# Redesigning a minibinder for an allene oxide cyclase barrel-like protein

The surface this binder covers is a patch of strands and neighbouring loops, where hydrophobic side chains lie close to acidic ones. It belongs to an allene oxide cyclase barrel-like domain-containing protein from Pseudonocardiaceae.

Target sequence: MTAENSGYATGTVEIVSYQDNRLGPADPSGIELLYTITEFQYTGGMDGRGYHVYIQRVHSDTGPFRVMARVVGSLGGRSGTFVTEGTGTRRPTGPVDVDWHIVEGSGTGELTGATGSGTVTTTDDGVVRYTLSYQLPQGRSTVTSSWGGG

Starting binder: MDWENIDLKAMTKEEVKKARKKLKKEYEEAEEATEKSDDPDLLKKLRLLAYLLYEARIVLQLHRAKERR

Structure prediction before any mutation:
Amino acid sequence: MTAENSGYATGTVEIVSYQDNRLGPADPSGIELLYTITEFQYTGGMDGRGYHVYIQRVHSDTGPFRVMARVVGSLGGRSGTFVTEGTGTRRPTGPVDVDWHIVEGSGTGELTGATGSGTVTTTDDGVVRYTLSYQLPQGRSTVTSSWGGG
Amino acid sequence: MDWENIDLKAMTKEEVKKARKKLKKEYEEAEEATEKSDDPDLLKKLRLLAYLLYEARIVLQLHRAKERR
């Protein structure tokens, strides 16, 4: 087995824009629902723009959130787009981790057939880094082949 | 501090850092207090402080991004 069609991307994430929106009226539970629109710039092994929506609740302590995004740019030097899904737990302080993955079937261009998973970590002071272990179908740019990893 | 009327998005980076430090301290104190009490006003305060801590981290991210551009 070879690792020619797999890779590991790391790097940083910079916020470009952010907008919180309350979903519905307040109620006696004290739980607020938010949807948050965020644009991020990815740098490193993944290089491009991410367009994110978060669904979350704000609470006195921790709370789960879900995120879905489209990334437009490159991954491991290959150009295209893909969709990610992720989950995490918001904390008022301390690091926040998101588990994320490439939605199967979402890749376009040179990223057609990409799969992968990883983490996004935000430190207590707001520094954001990511990891993504990914696989691409065979089809290296210098060789046309039906053999290869997944 | 009058947290109900604060506007973190209008603050400079240094002001947000200062506010965040104070928010963390007050949040920790409120959290400890809720271990000993079911006071609804204390829970409301804890929720407000938690939200402001969430927002403050984002505002710091925005400041850092602007400094790099």

The binder has 69 residues and two helices. Helix 2 runs across the patch, reaching the target's Ile15 and Tyr18, while both helices meet the target's loops around Pro92 and Asp124. All structures and binding outcomes here are computational estimates, and none has been measured.

Mutations always refer to the binder, and each variant is made from and compared with the best design so far.

## 1. Y51M/R68M

In helix 2, Tyr51 rests against the target's Val58, and Arg68 forms a salt bridge with the target's Glu14. What happens when both become methionine?

Prediction: The variant comes out behind. Met51 finds no lasting partner, and Met68 touches Glu14 without pairing with its charge. The binder's Tyr54 also loses hydrogen bonds to the target's Asp20 and Gln56. Any of these losses could contribute.

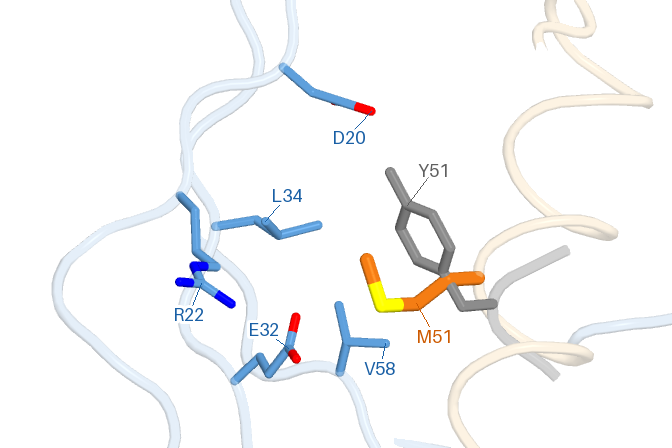
Y51M near the target's Asp20, Glu32 and Val58, with the old side chain gray, the new one orange and target residues blue. These views use one predicted model apiece and draw its polar contacts as dashes; the text goes by what most predictions agree on, which may be fewer bonds.

## 2. L62F/R64N

Leu62 in helix 2 touches the target's Ile15. Nearby, Arg64 makes a salt bridge and a backbone hydrogen bond with the target's Asp125. How do a ring and a short amide compare?

Prediction: This pair comes out ahead and becomes the best design so far. Phe62 spreads along the target's strand from Ile15 to Tyr18, while Asn64 hydrogen-bonds to the backbone of Asp125 and Gly126. Broader strand coverage and a closer fit to the turn plausibly outweigh the lost salt bridge, though their shares are unknown.

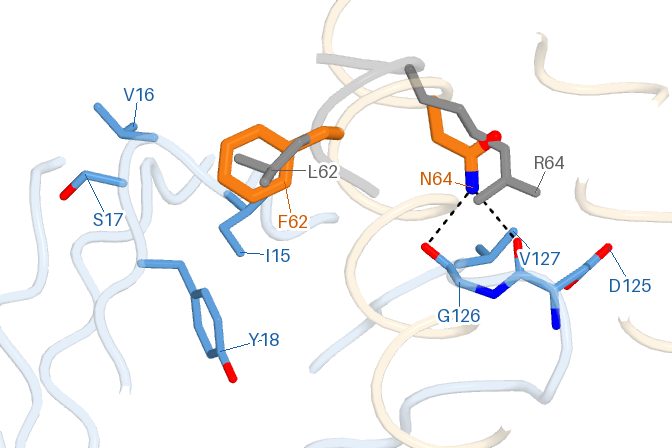
L62F/R64N beside the target's Ile15 to Tyr18 and Asp125 to Val127.

## 3. L46Y/N64S

Leu46 in helix 2 meets the target's Ser60, and Asn64 holds the backbone of the target's turn. What follows from enlarging one and shortening the other?

Prediction: The variant falls behind. Tyr46 reaches no new partner, and Ser64 only grazes the target's Asp125 to Val127. Serine is probably too short to make asparagine's hydrogen bonds.

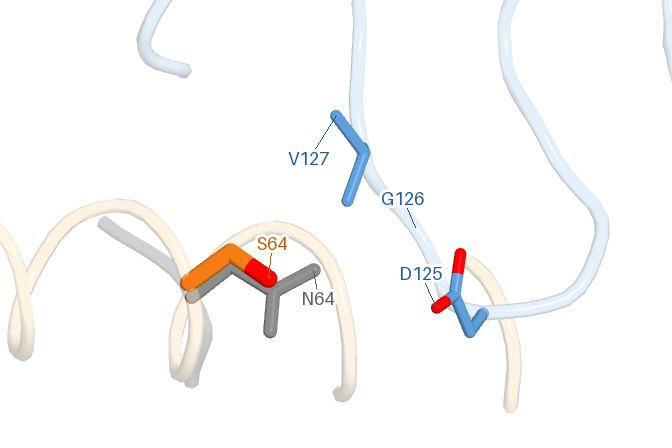
N64S beside the target's Asp125, Gly126 and Val127.

## 4. R57H/L60F

Midway along helix 2, Arg57 touches the target's Thr122, bonds to its Gly94 backbone and pairs with its Asp124. The binder's Leu60 leans on the target's Asp125. How do rings fare here?

Prediction: They come out far behind. His57 hydrogen-bonds to Thr122 but loses the salt bridge and the Gly94 bond, while Phe60 adds contact with Gly126. Shorter and mostly uncharged, histidine may bridge these loops poorly, although Phe60 could share the blame.

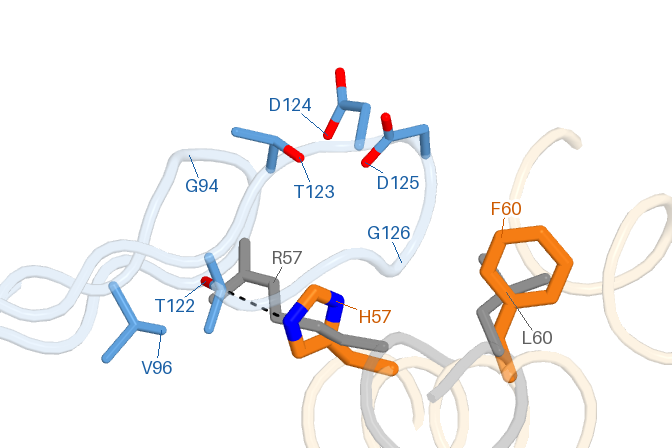
R57H/L60F among the target's Gly94 and Thr122 to Gly126.

## 5. A65P

Ala65, near the end of helix 2, only brushes the target's Glu14 and Ile15. Does proline make a difference there?

Prediction: Proline comes out behind. It has no lasting target contact, and the binder's neighbouring Asn64 loses its bonds to the target backbone. Proline cannot donate a helical hydrogen bond, so it likely distorts this stretch.

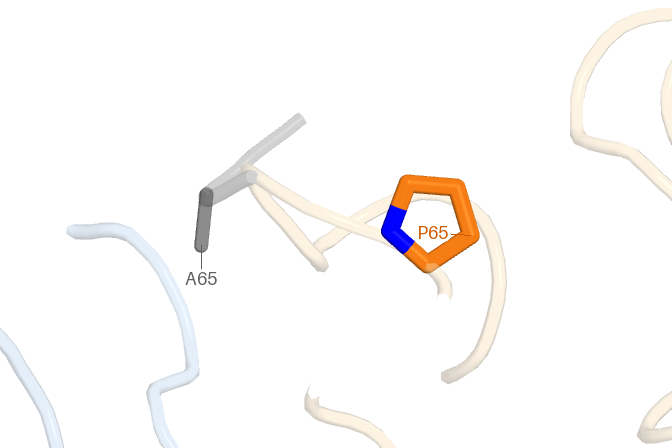
A65P, with the old binder laid onto the new pose and no target residue near enough to draw.

## 6. R57L/N64H

Arg57 links the target's Gly94, Thr122 and Asp124, while Asn64 bonds to the target's Asp125 and Gly126. What do leucine and histidine do in their places?

Prediction: The variant comes out about level and is not kept. Leu57 lies against Thr122 and Asp124. His64 keeps the Asp125 backbone bond and touches Gly126 and Val127. The salt bridge at 57 thus appears dispensable in this combination, perhaps because close packing compensates.

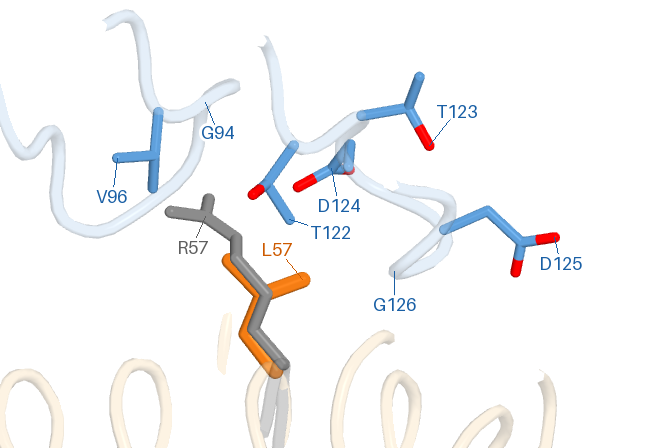
R57L among the target's Gly94, Val96, Thr122 and Asp124.

## 7. Y51D/I58V

Tyr51 now only skims the target's Asp20 and Val58, and the binder's Ile58 sits against the target's Tyr18. What if both side chains shrink?

Prediction: The variant moves ahead, and both mutations carry forward. The binder's Val58 keeps the Tyr18 contact, while Asp51 has no steady partner. Elsewhere, the binder's Tyr27 and Tyr54 gain hydrogen bonds to the target's Asp61, and Arg47 pairs with the target's Glu32. The benefit may be indirect, with the binder settling differently.

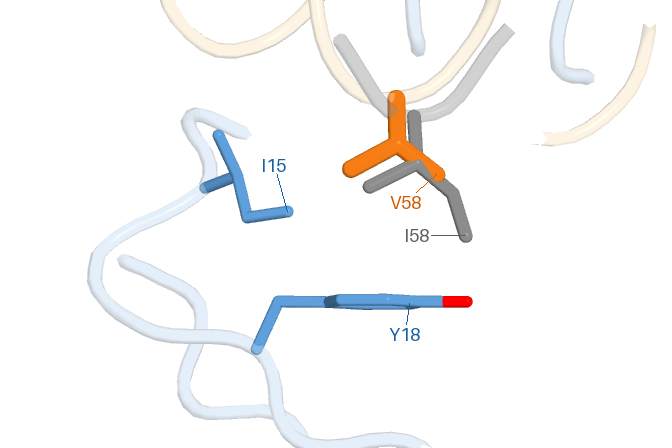
I58V beside the target's Ile15 and Tyr18.

## 8. K24R/Q61R

Lys24 in helix 1 touches the target's Thr93 and pairs with its Asp124. Gln61 in helix 2 nestles among the target's Ile15, Gly126 and Val128. How does arginine suit these sites?

Prediction: The variant lands far behind. Arg24 keeps lysine's contacts, and Arg61 keeps glutamine's while also reaching the target's Phe40. A bulky charge in this hydrophobic spot is the likelier problem, but the mutations are not tested separately.

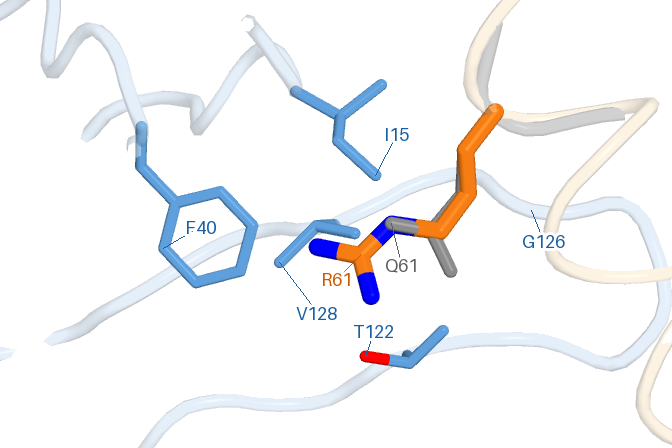
Q61R among the target's Ile15, Phe40, Gly126 and Val128.

## 9. V58I

The binder's Val58 touches the target's Tyr18. Does restoring isoleucine matter?

Prediction: The two are about even, so valine stays. Isoleucine meets the same ring, and either branched side chain seems adequate. This points to Y51D as the main source of the gain in variant 7.

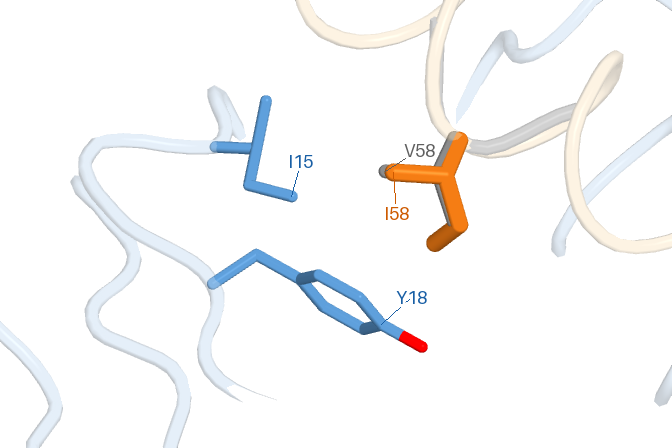
V58I beside the target's Ile15 and Tyr18.

## 10. L53Y

Leu53 in helix 2 lies against the target's Pro92 and Thr93. What does tyrosine bring to this loop?

Prediction: It comes out behind. Tyr53 keeps Thr93 and hydrogen-bonds to the target's Asp124, but leaves Pro92. The binder's Arg20 also switches its salt bridge from Asp124 to Asp125. Leucine's compact fit against proline seems worth more than the new bond.

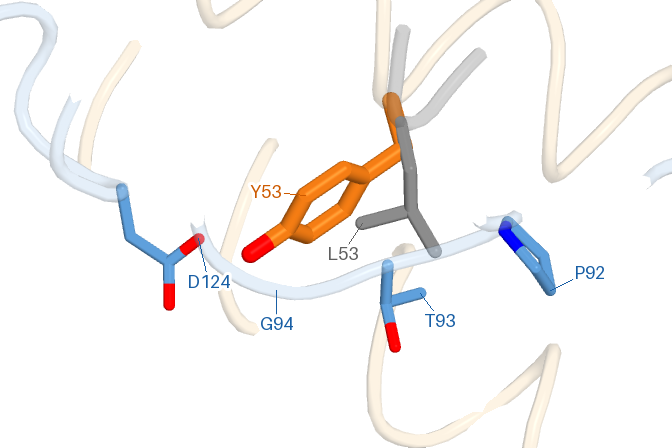
L53Y beside the target's Pro92, Thr93 and Asp124.

## 11. R20Q

Arg20 in helix 1 pairs with the target's Asp124 and bonds to the backbone of both Asp124 and Pro92. What happens with a neutral amide?

Prediction: Glutamine comes out ahead and joins the best design so far. It still touches Asp124 and bonds to its backbone, but loses the salt bridge and the Pro92 bond. The contacts alone do not explain the gain. With the binder's Lys24 and Arg57 already near Asp124, another positive charge may be surplus.

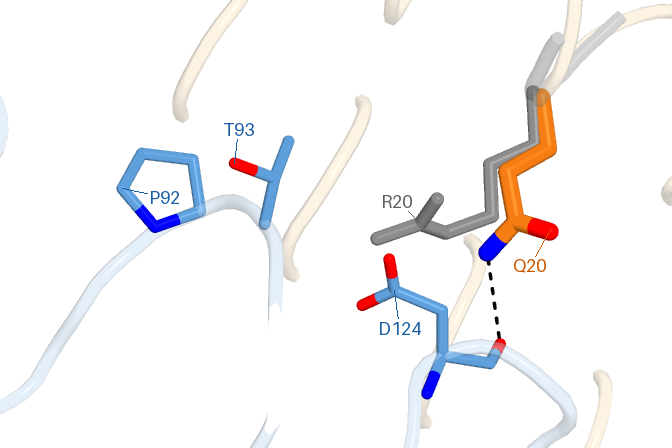
R20Q beside the target's Pro92, Thr93 and Asp124.

## 12. R57H/R69E

Arg57 now bonds to the target's backbone at Arg91 and Pro92, touches Thr122 and pairs with Asp124. Arg69, at the binder's tail, has no steady partner. How do histidine and glutamate compare?

Prediction: This pair trails far behind. His57 contacts only Asp124, through packing and a hydrogen bond, and Glu69 remains free. As in variant 4, histidine's limited reach is the leading suspect, though it again arrives with another mutation.

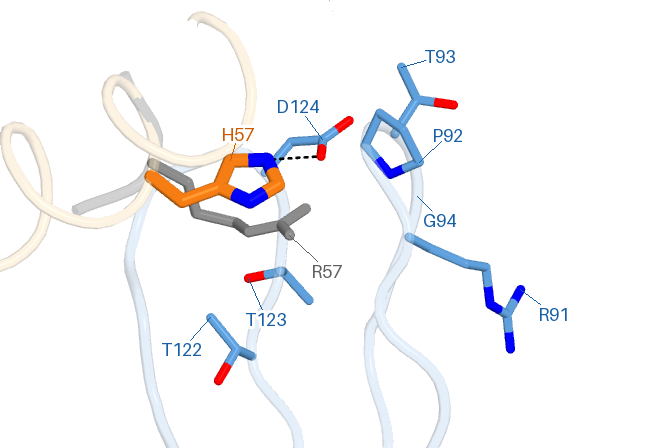
R57H among the target's Arg91 to Gly94 and Thr122 to Asp124.

## 13. L53F/Y54M

Leu53 covers the target's Pro92 and Thr93. Beside it, Tyr54 lies along the target's Arg90 to Pro92 and bonds to the backbone of Asp61, Arg90 and Arg91. What if the ring moves one position earlier?

Prediction: The variant comes out behind. Phe53 trades Pro92 for Asp124, and Met54 touches only Arg90. The binder's Asp51 gains a salt bridge with Arg90, but this apparently cannot offset the lost hydrogen bonds and proline contacts.

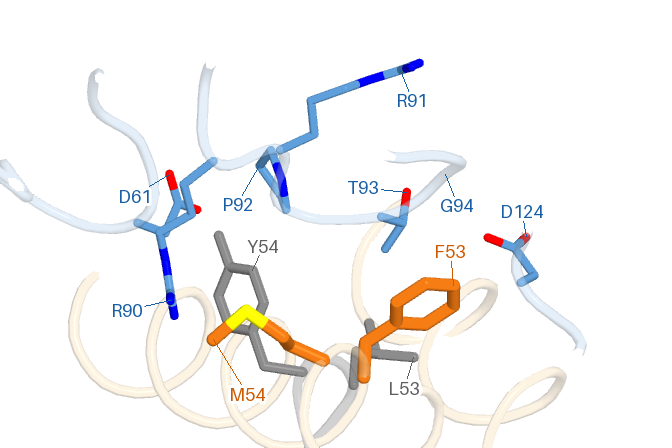
L53F/Y54M near the target's Asp61, Arg90 to Thr93 and Asp124.

## 14. R68K

Arg68, at the end of helix 2, pairs with the target's Glu14. Does the type of positive side chain matter?

Prediction: Lysine comes out about level, and arginine stays. Lys68 touches Glu14 without a salt bridge, suggesting that this peripheral pairing contributes little.

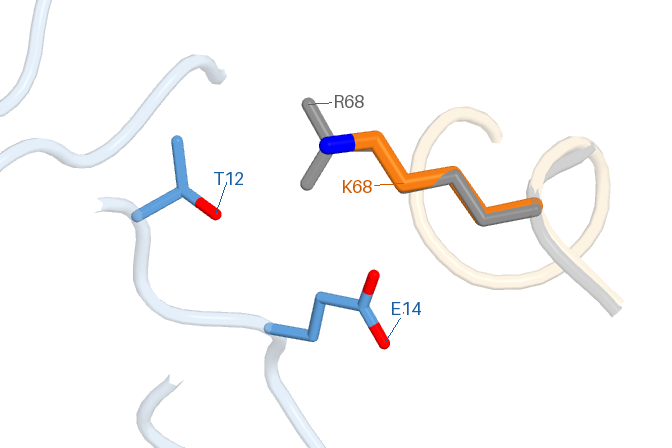
R68K beside the target's Thr12 and Glu14.

## 15. R69S

The terminal Arg69 makes no lasting contact with the target. What does serine change?

Prediction: The result is essentially a tie, and the mutation is not kept. Ser69 is equally unattached, consistent with a tail outside the interface.

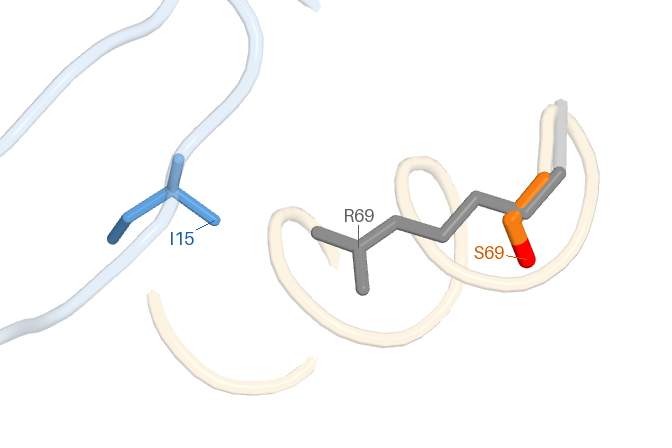
R69S near the target's Ile15.

## 16. V58D/Q61R

The binder's Val58 meets the target's Tyr18, and Gln61 meets the target's Ile15, Gly126 and Val128. How does this region respond to charges?

Prediction: The variant slips behind. Asp58 scarcely reaches Tyr18, and Arg61 exchanges Ile15 for Phe40. The binder's Phe62 also loses the target's Val16 and Ser17. Charged groups probably disrupt this largely hydrophobic patch.

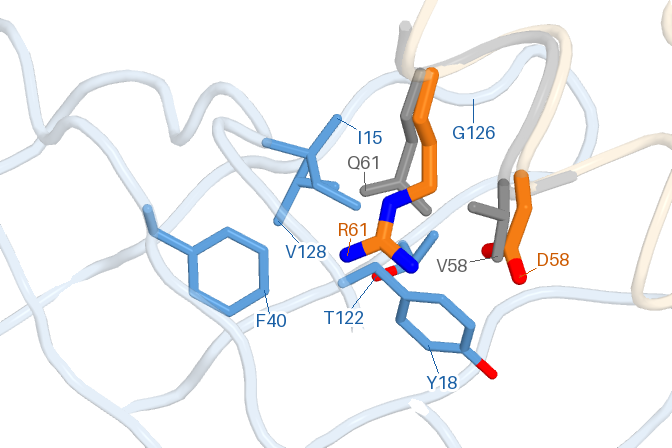
V58D/Q61R near the target's Ile15, Tyr18, Phe40 and Val128.

## 17. R47L/Q61E

Arg47 in helix 2 pairs with the target's Glu32 and bonds to its Ser60 backbone. Gln61 occupies the spot by the target's Ile15 and Val128. What follows from leucine and glutamate?

Prediction: Together they come out behind. Leu47 touches the target's Ser60 and Asp61 but loses both polar links. Glu61 keeps glutamine's contacts while placing a charge among nonpolar groups. Either could account for the drop.

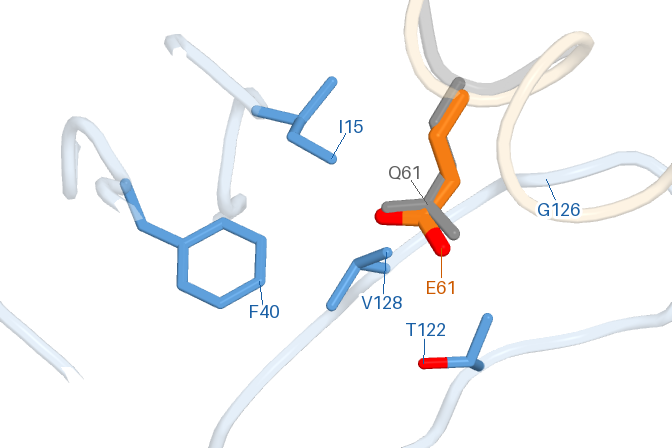
Q61E among the target's Ile15, Phe40, Gly126 and Val128.

## 18. K24P/Y27F

In helix 1, Lys24 touches the target's Thr93 and pairs with its Asp124. Tyr27 rests on the target's Pro92 and hydrogen-bonds to its Asp61. What happens with proline and phenylalanine?

Prediction: The variant comes out far behind. Pro24 retains only Thr93, and Phe27 keeps its packing but lacks the hydroxyl for the Asp61 bond. Lost polar links and a strained helix may both contribute.

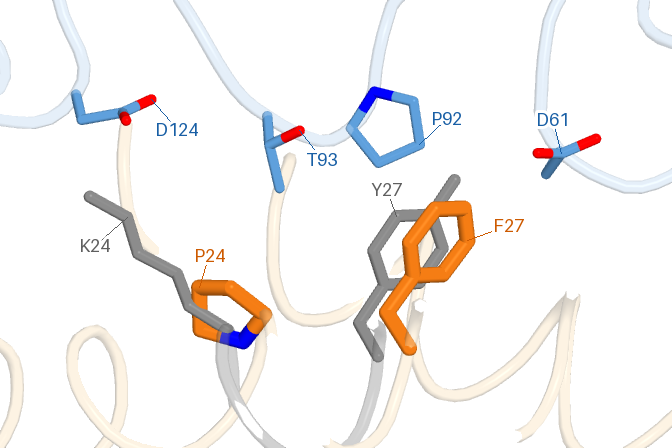
K24P/Y27F beside the target's Asp61, Pro92, Thr93 and Asp124.

## What this target wants from a binder

The best design overall is variant 11, carrying R20Q/Y51D/I58V/L62F/R64N. It comes out far ahead of the start in the prediction, with a confidently modelled interface.

Final binder: MDWENIDLKAMTKEEVKKAQKKLKKEYEEAEEATEKSDDPDLLKKLRLLADLLYEARVVLQFHNAKERR

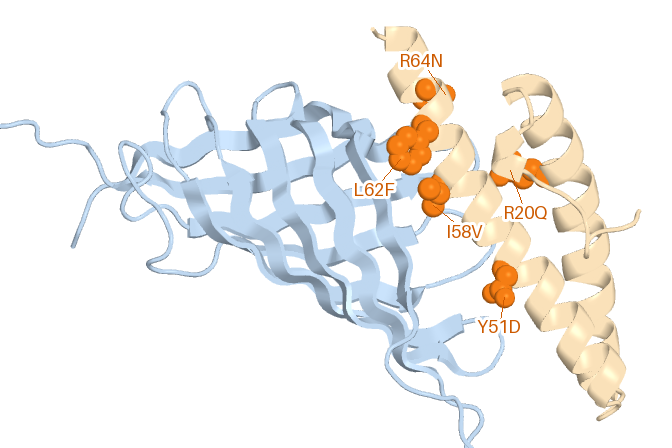
The final complex, with the target pale blue, the binder pale orange and side chains that differ from the start as orange spheres.

On the target's strands, the predictions favor binder Phe62 along Ile15 to Tyr18, valine or isoleucine at 58, and neutral Gln61 beside Val128. Around the target's Pro92, they favor compact Leu53 with Tyr27 and Tyr54, which combine packing with hydrogen bonds. Binder Arg47 pairs with the target's Glu32, and Asp51 seems to help indirectly.

At the target's Asp124 to Gly126 turn, the predictions favor binder Gln20 and Asn64 for backbone hydrogen bonds, with Lys24 and Arg57 supplying charge. Leu57 is tolerated alongside His64, so not every salt bridge appears necessary. Binder position 68 accepts lysine, and 69 accepts serine.

The predictions disfavor proline within the helices, rings at 53, histidine at 57, serine at 64 and charges at 58 or 61. Only L53Y and A65P are tested alone, so the other cautions are less certain.